Nanobody substitutions at the interface with arsenate-mycothiol transferase ArsC1

The target was the arsenate-mycothiol transferase ArsC1 from a fungus of uncertain classification, possibly one domain of the full protein.

Target sequence: MEAKLCRPRVLFACIHNAGRSQIAAELYRAKGGFGISAGTNPSTHVHPNVERCMRELGFDLSKATPTKLTSELVTENKIDFIITMGCNEQCPYVPGVKIVAWNISDPKGMDDANTRAVINEIGIELSNFLDNCKNIEL

The binder was a 117-residue nanobody, numbered sequentially along its chain rather than by an antibody scheme.

Starting design: QVQLVESGGGLVQPGGSLRLSCAASRSISSSYYVGWYRQAPGKERESVASHFLGDFTKYADSVKGRFTISRDNAKNTVYLQMNSLKPEDTAVYYCTTRSLWGSGYSWGQGTQVTVSS

Predicted complex (target, then binder):
Amino acid sequence: MEAKLCRPRVLFACIHNAGRSQIAAELYRAKGGFGISAGTNPSTHVHPNVERCMRELGFDLSKATPTKLTSELVTENKIDFIITMGCNEQCPYVPGVKIVAWNISDPKGMDDANTRAVINEIGIELSNFLDNCKNIEL
Amino acid sequence: QVQLVESGGGLVQPGGSLRLSCAASRSISSSYYVGWYRQAPGKERESVASHFLGDFTKYADSVKGRFTISRDNAKNTVYLQMNSLKPEDTAVYYCTTRSLWGSGYSWGQGTQVTVSS
């Protein structure tokens, strides 16, 4: 029995695009998905604690550049889902794009242990999202 | 703090298979990262395969499709299944883990894998 494959195009969003959304996009790409990230009020660079803890898993975020979330970014990249982490009320409405909110703590300024816990929570949310995606009727 | 003991290495012909085991002295089910590294003579230690965040895996490009990491939480054991072995896979293989809350990696003593005709 063949399982239905699901590979939605996802934009991960948080306020600064320097932690949660960067983590989620990297993990989704590691699963073979198309994922990008953006922030409603982006920082200049990825948070040092996030960069450090993701490097422990083999991901290099040193060249990642926080990007502004805009409706143009969503439409130009043919995004199916916007997944928000602390920025849902600031998320632009784009017809045909589904919005999903994850309740994930902001890792800015956290020590490494708590940063790893945030990364782990995002991994769990992503796995749940992908399991539910497989059950979505076409 | 956690002790890791590798086993299952040995001499094997090219194209052969080996299964490495890494026994942990305590539960590794909540580890942030578990992985296999290798070090050939005169070379730096390099990542081979990792298992993290529940169900994520990464592999070095040189072993993709040939090696598979897995684990048995009931036995506190991590495995590396190595198929289609090549002479360039010859190295000492090390198991490592990091907990969410720890400050460092735990390492095993290593097990020698030699691929030679």

The site was mostly helical. It took in the target's Leu27 and Lys31, the stretch from Arg116 to Ser127, and Glu56 and Leu57 with the adjoining loop residues Gly58 and Phe59. All structures and binding changes were computed rather than measured, reflecting how favorably each variant's modelled interface was judged. Each step was built on, and compared with, the best design so far, called the reference.

Step 1. Y32F + L100D was predicted to impair binding severely. The binder's Tyr32, in CDR1, had packed on the target's Leu57 and Arg116, while its Leu100, in CDR3, lay against the target's Arg116 and Ala117. The variant could not be placed reliably. Losing a hydroxyl or putting a charge in place of nonpolar packing could each have been responsible.

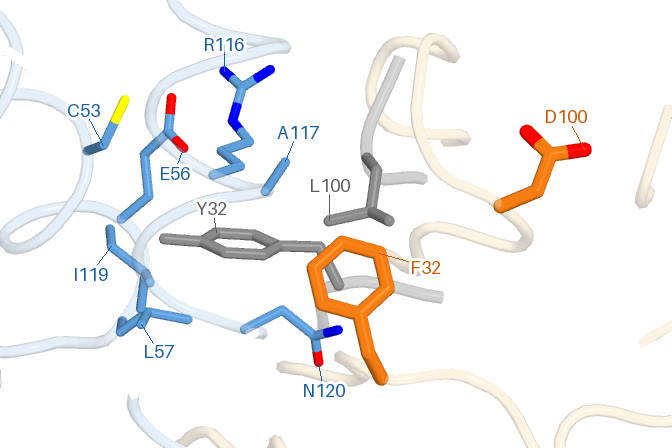
Y32F + L100D near the target's Leu57, Arg116 and Ala117, with old side chains in gray, new ones in orange and target residues in blue. The close-ups each come from a single predicted structure, whose polar contacts are dashed; the description keeps to bonds found in a majority of the models.

Step 2. Y32F + F52Y also brought a large predicted loss of binding, with no dependable pose. The binder's Phe52, in CDR2, had rested on the target's Leu57 and Phe59. An added hydroxyl may have suited that nonpolar patch poorly, although Y32F, shared with step 1, was an equally plausible cause.

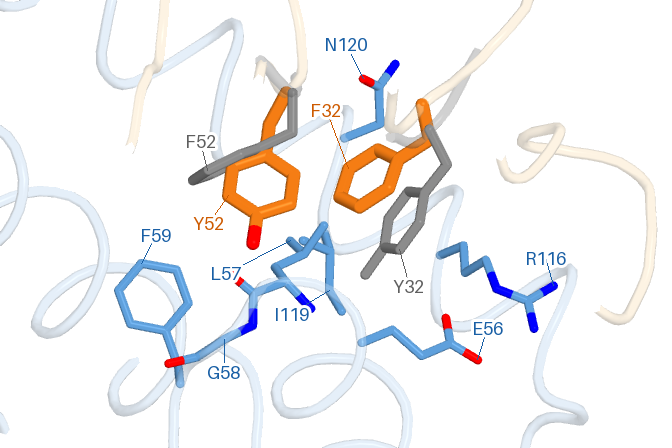
Y32F + F52Y laid onto the earlier pose, near the target's Leu57, Phe59 and Arg116.

Step 3. With F56R + S99T, binding was predicted to be much weaker. The binder's Phe56, in CDR2, had packed on the target's Leu27, Lys31 and Leu126, whereas its Ser99 only grazed the target's Arg116. No trustworthy pose emerged. A positive charge among two leucines and a lysine seemed the likelier problem.

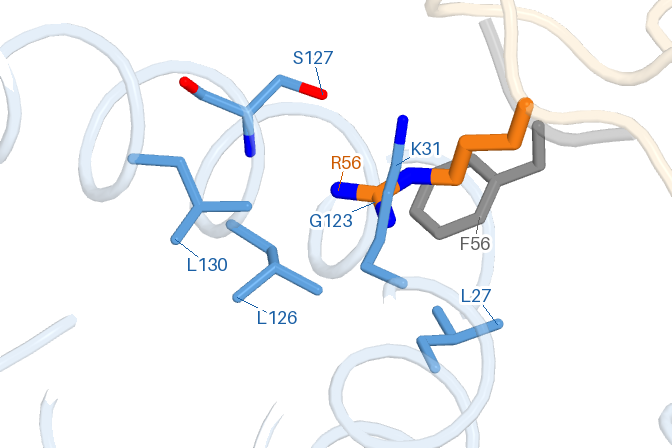
F56R laid onto the earlier pose, near the target's Leu27, Lys31 and Leu126.

Step 4. F52L + D55G was predicted to impair binding greatly, and the pose became uncertain. The binder's Asp55 had made a salt bridge and a backbone hydrogen bond with the target's Lys31. Glycine could not supply that charge, and leucine offered the target's Leu57 and Phe59 less surface than the ring had, so either loss may have mattered.

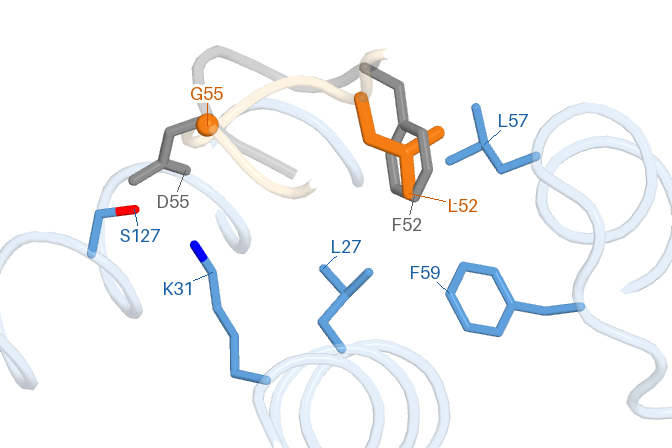
F52L + D55G laid onto the earlier pose, near the target's Lys31, Leu57 and Phe59.

Step 5. Y32K + Y105K impaired predicted binding. Neither lysine held a steady contact, so the binder lost Tyr32's packing and the hydrogen bond from Tyr105, in CDR3, to the backbone of the target's Glu56. The pose shifted, taking the binder's Leu53 off the target's Leu27, Leu57 and Ile119. New contacts, including some with the target's Ala30, apparently did not compensate.

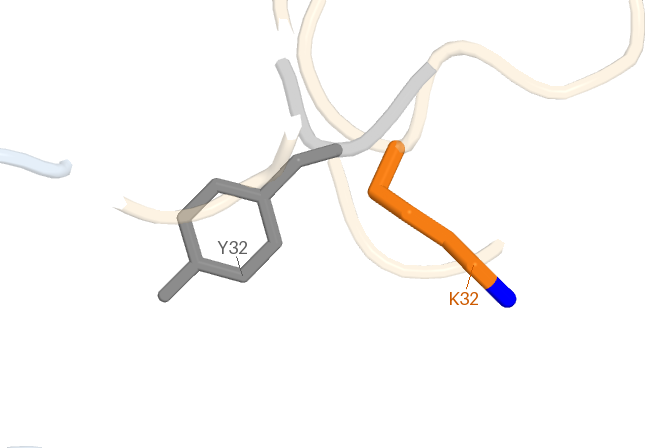
Y32K with the old binder laid onto the new pose, where no target residue is close enough to be drawn.

Step 6. L100I + Y105M was predicted to improve binding and became the reference. The binder's Ile100 kept the backbone hydrogen bond to the target's Arg116 and the packing on Arg116 and Ala117, and also reached Asn120. Met105 made no steady contact, so the old tyrosine's hydrogen bond was evidently dispensable here. The wider packing may have helped, but neither substitution was tested alone.

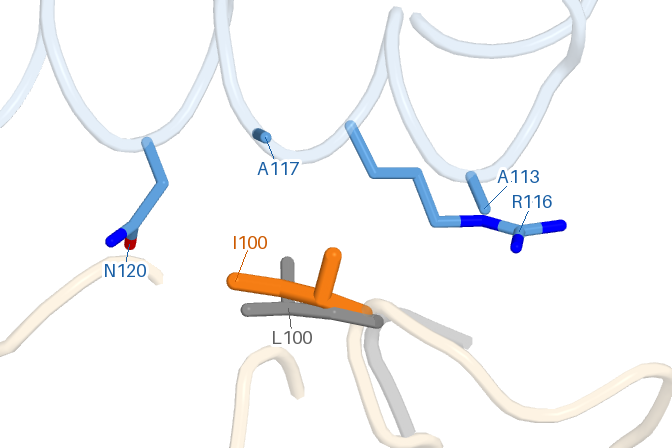
L100I beside the target's Arg116, Ala117 and Asn120.

Step 7. Predicted binding improved with S99Y + W101R, and both were carried forward. In CDR3, Tyr99 only brushed the target's Arg116, as serine had. Arg101 kept tryptophan's packing on the target's Ala113 and added a hydrogen bond to Asn114. The binder's Tyr32 also gained packing on the target's Glu56 and Ile119 and a hydrogen bond to the Cys53 backbone, so part of the benefit may have been indirect.

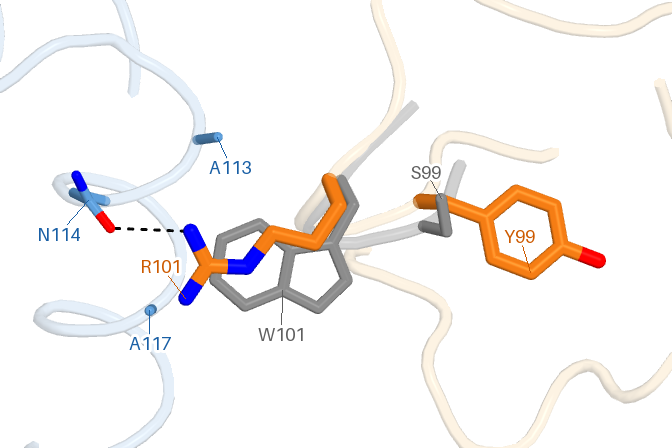
S99Y + W101R with the target's Ala113, Asn114 and Ala117.

Step 8. Y32D + S50H left predicted binding essentially unchanged, and the reference stayed. Asp32 held none of the tyrosine's contacts, while His50, in CDR2, packed on the target's Leu57 and Gly58, where serine had made no steady contact. The pose shifted: the binder's Phe52 reached the target's Leu27, and its Leu53 left Leu27, Leu57 and Ile119. The new packing may have offset the losses.

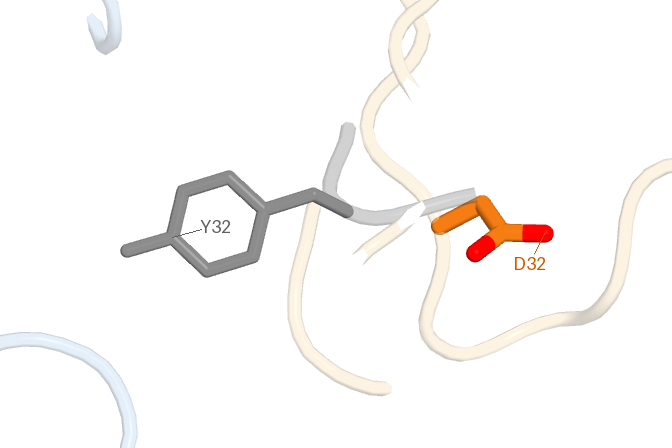
Y32D with the old binder laid onto the new pose, where no target residue lies near enough to be drawn.

Step 9. S29D + S50H was predicted to impair binding. Position 29, in CDR1, had no steady contact before or after. His50 again packed on the target's Leu57 and Gly58, but the binder's Tyr32 lost its hold on the target's Cys53, Glu56 and Leu57. The histidine may have competed with the tyrosine for this patch.

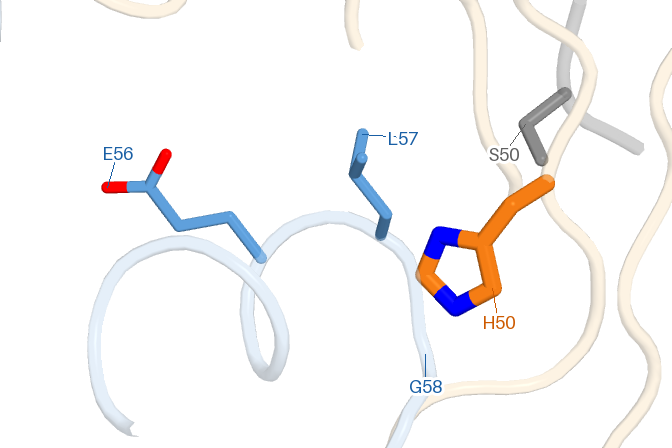
S50H beside the target's Glu56, Leu57 and Gly58.

Step 10. For S50H + I100L, the prediction was weaker binding. His50 packed on the target's Leu57 and hydrogen-bonded to the Glu56 backbone, while the binder's Tyr32 lost the contacts gained in step 7. Leu100 packed on the same residues as isoleucine but lacked the backbone hydrogen bond to the target's Arg116. Either substitution could have contributed.

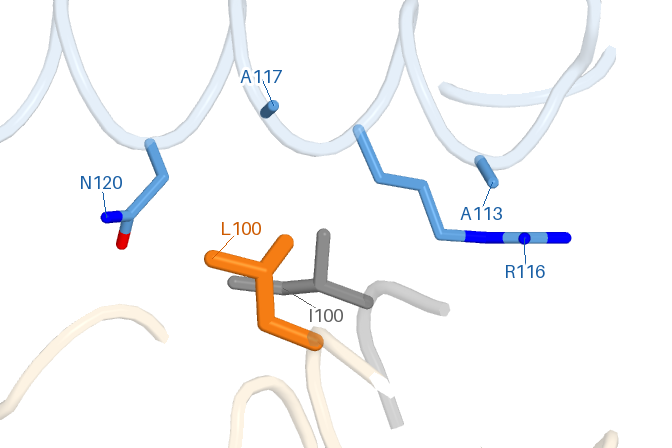
I100L beside the target's Arg116, Ala117 and Asn120.

Step 11. F56W + I100L was predicted to improve binding, giving a new reference. Trp56 kept the packing on the target's Leu27, Lys31 and Leu126, extended it to Gly123, and hydrogen-bonded to the Leu27 backbone. Leu100 lost the Ala117 contact and the hydrogen bond to Arg116, and the binder's Tyr32 gave up its step 7 gains. Given those losses, the larger indole ring, with its hydrogen-bond donor, was the likelier source of improvement.

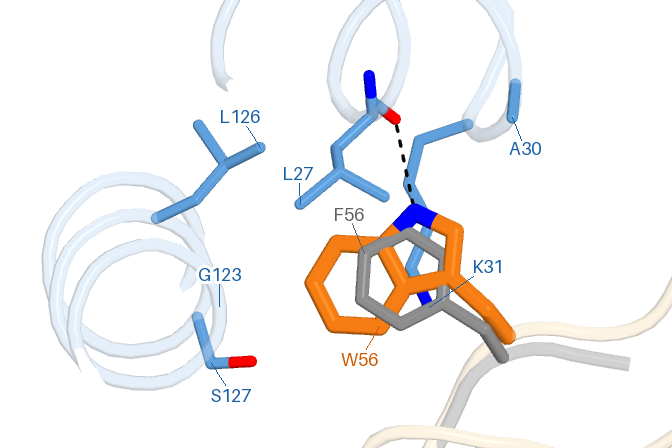
F56W among the target's Leu27, Lys31, Gly123 and Leu126.

Step 12. W56F + Y99R sharply impaired predicted binding. Phe56 packed on the same target residues as tryptophan but could not hydrogen-bond to Leu27. Position 99 had no steady contact either way, and the binder's Asp55 gained a hydrogen bond to the target's Ser127. These modest changes did not fully explain so large a drop.

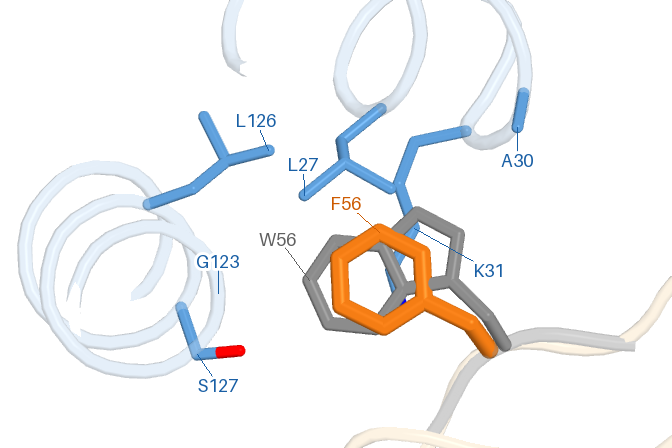
W56F among the target's Leu27, Lys31, Gly123 and Leu126.

Step 13. S29D + S50H, now on the Trp56 reference, was predicted to impair binding heavily. Asp29 still held no contact, and His50 engaged the target's Glu56, Leu57 and Gly58. The binder's Tyr32 came off the target's Leu57 and Arg116, and Phe52 replaced Leu53 against the target's Leu27. As in step 9, the histidine's contacts seemed to come at the expense of existing ones.

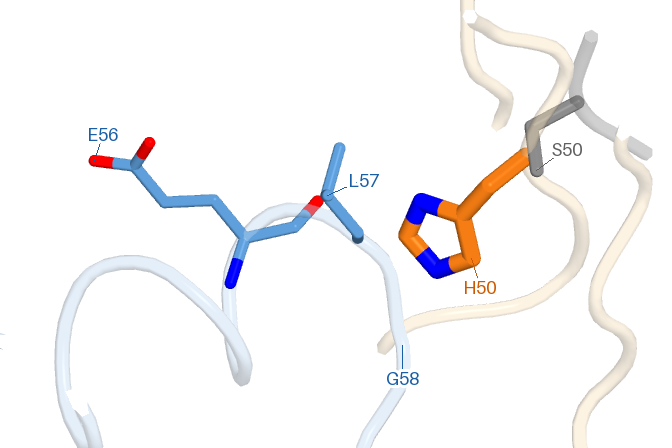
S50H next to the target's Glu56, Leu57 and Gly58.

Step 14. A large predicted loss of binding followed S50H + M105I. Neither of the original binder residues had touched the target steadily, and the variant had no reliable pose, so contacts offered no explanation. Crowding by histidine, or an effect of the branched isoleucine on CDR3's shape, was possible.

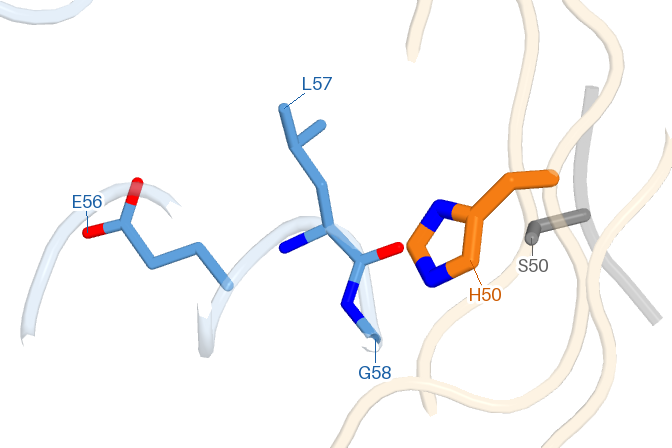
S50H with the target's Glu56, Leu57 and Gly58.

Step 15. Y32R + Y33V was predicted to impair binding drastically, leaving no credible pose. Both CDR1 tyrosines had packed on the target's Leu57, and Tyr32 also on Arg116 and Asn120. Removing both rings probably stripped cover from the leucine, and the new arginine may have been repelled by the target's Arg116.

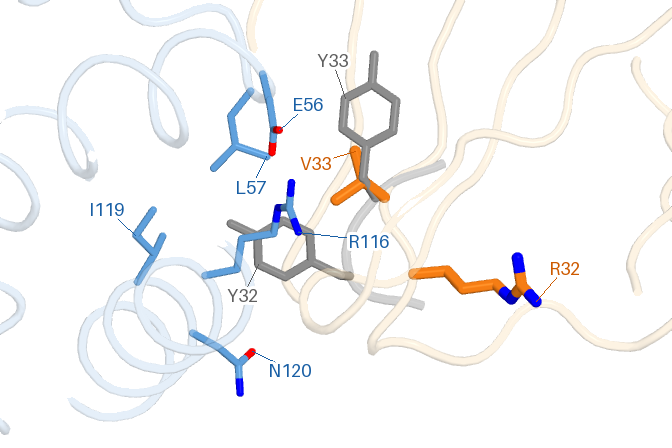
Y32R + Y33V near the target's Leu57, Arg116 and Asn120.

Step 16. Binding was predicted to fall steeply with S29D + W56F. Asp29 made no steady contact, and Phe56 kept the packing but lost the hydrogen bond to the target's Leu27. The binder's Leu53 also left that leucine as Phe52 moved onto it, and its Ser50 bonded to the target's Leu57 backbone. The result echoed step 12, hinting that the indole mattered.

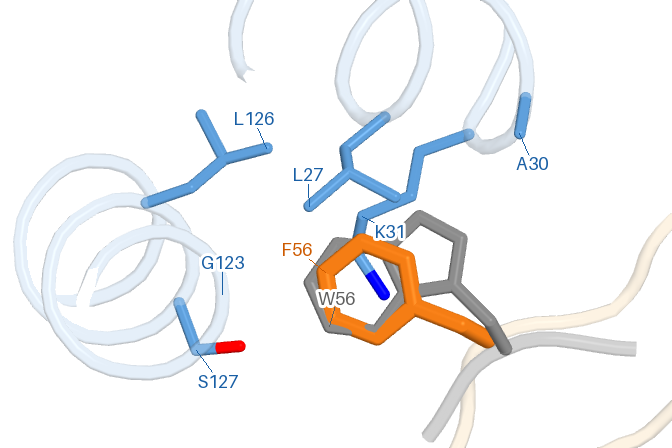
W56F beside the target's Leu27, Lys31, Gly123 and Leu126.

Step 17. Y32D + W56F was predicted to impair binding markedly. Asp32 lost the packing on the target's Leu57, Arg116 and Asn120. Phe56 touched the target's Leu27, Ala30 and Lys31, but lost Gly123, Leu126 and the hydrogen bond. Gains elsewhere, including a hydrogen bond from the binder's Ser31 to the target's Asn120, apparently could not make up for two weakened aromatic contacts.

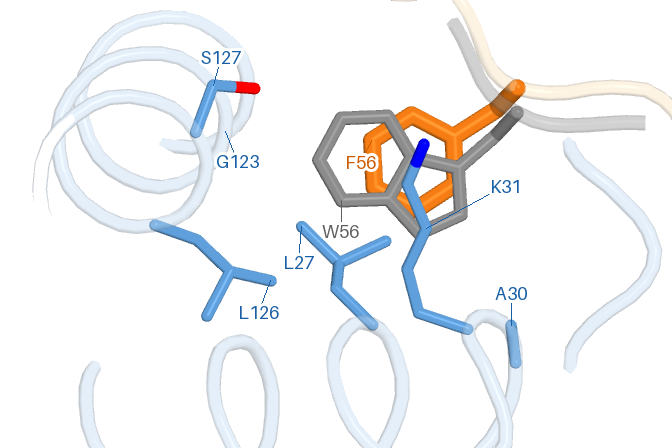
W56F near the target's Leu27, Ala30, Lys31 and Leu126.

Step 18. W56F + L100A produced a large drop in predicted binding. Phe56 lost the hydrogen bond to the target's Leu27 and the contact with Gly123. Ala100 only skimmed the target's Ala113 and Arg116, where leucine had packed on Arg116 and Asn120. Both side chains were smaller, and they probably left the interface underfilled.

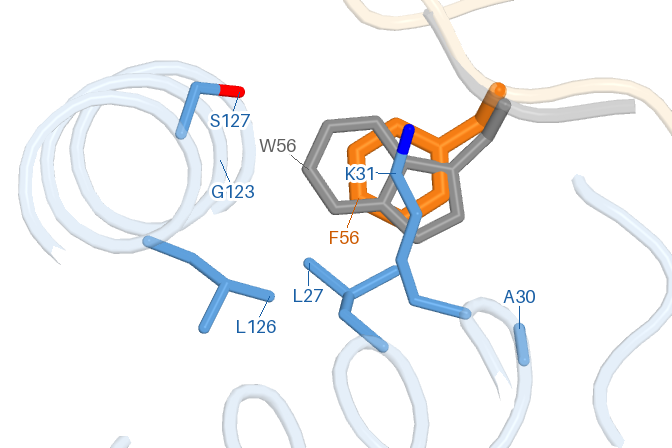
W56F with the target's Leu27, Lys31, Gly123 and Leu126.

The best design overall came from step 11. It differed from the start by F56W + S99Y + W101R + Y105M, with position 100 back at leucine. It was predicted to bind far better than the starting design, and its interface was modelled with confidence.

Final design: QVQLVESGGGLVQPGGSLRLSCAASRSISSSYYVGWYRQAPGKERESVASHFLGDWTKYADSVKGRFTISRDNAKNTVYLQMNSLKPEDTAVYYCTTRYLRGSGMSWGQGTQVTVSS

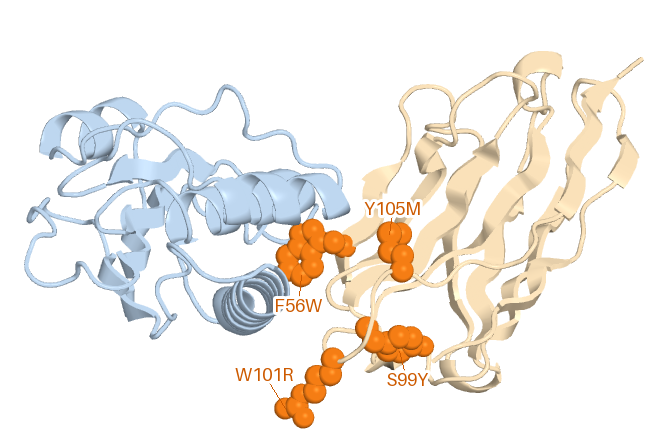
The whole final complex, with the target in pale blue, the binder in pale orange and the side chains that differ from the start as orange spheres.

Because substitutions always came in pairs, the lessons for single positions remained inferences. The predictions most clearly favored tryptophan at binder position 56, packed between the target's Leu27, Lys31, Gly123 and Leu126 and donating a hydrogen bond to the Leu27 backbone. Every return to phenylalanine accompanied a large predicted loss. Next to it, the favored designs kept Asp55 paired with the target's Lys31, and Leu53 against the target's Leu27, Ile119 and Asn120.

Around the target's Leu57 and Phe59, the predictions favored aromatic cover from the binder's Tyr32, Tyr33 and Phe52, with a small serine at position 50. The binder's Lys58 on the target's Gly58 and Phe59, and its Arg98 salt bridge to the target's Glu56, persisted but were never varied. Position 100 suited leucine or isoleucine against the target's Arg116 and Asn120. Tyr99, Arg101 and Met105 arrived with predicted gains but held no steady contact in the final model.

The predictions argued against charge or lost bulk at binder positions 56 and 100. They also gave no support to replacing Tyr32, placing aspartate at position 29 or placing histidine at position 50. Variants with that histidine at best broke even, and its new contacts repeatedly coincided with the loss of established packing.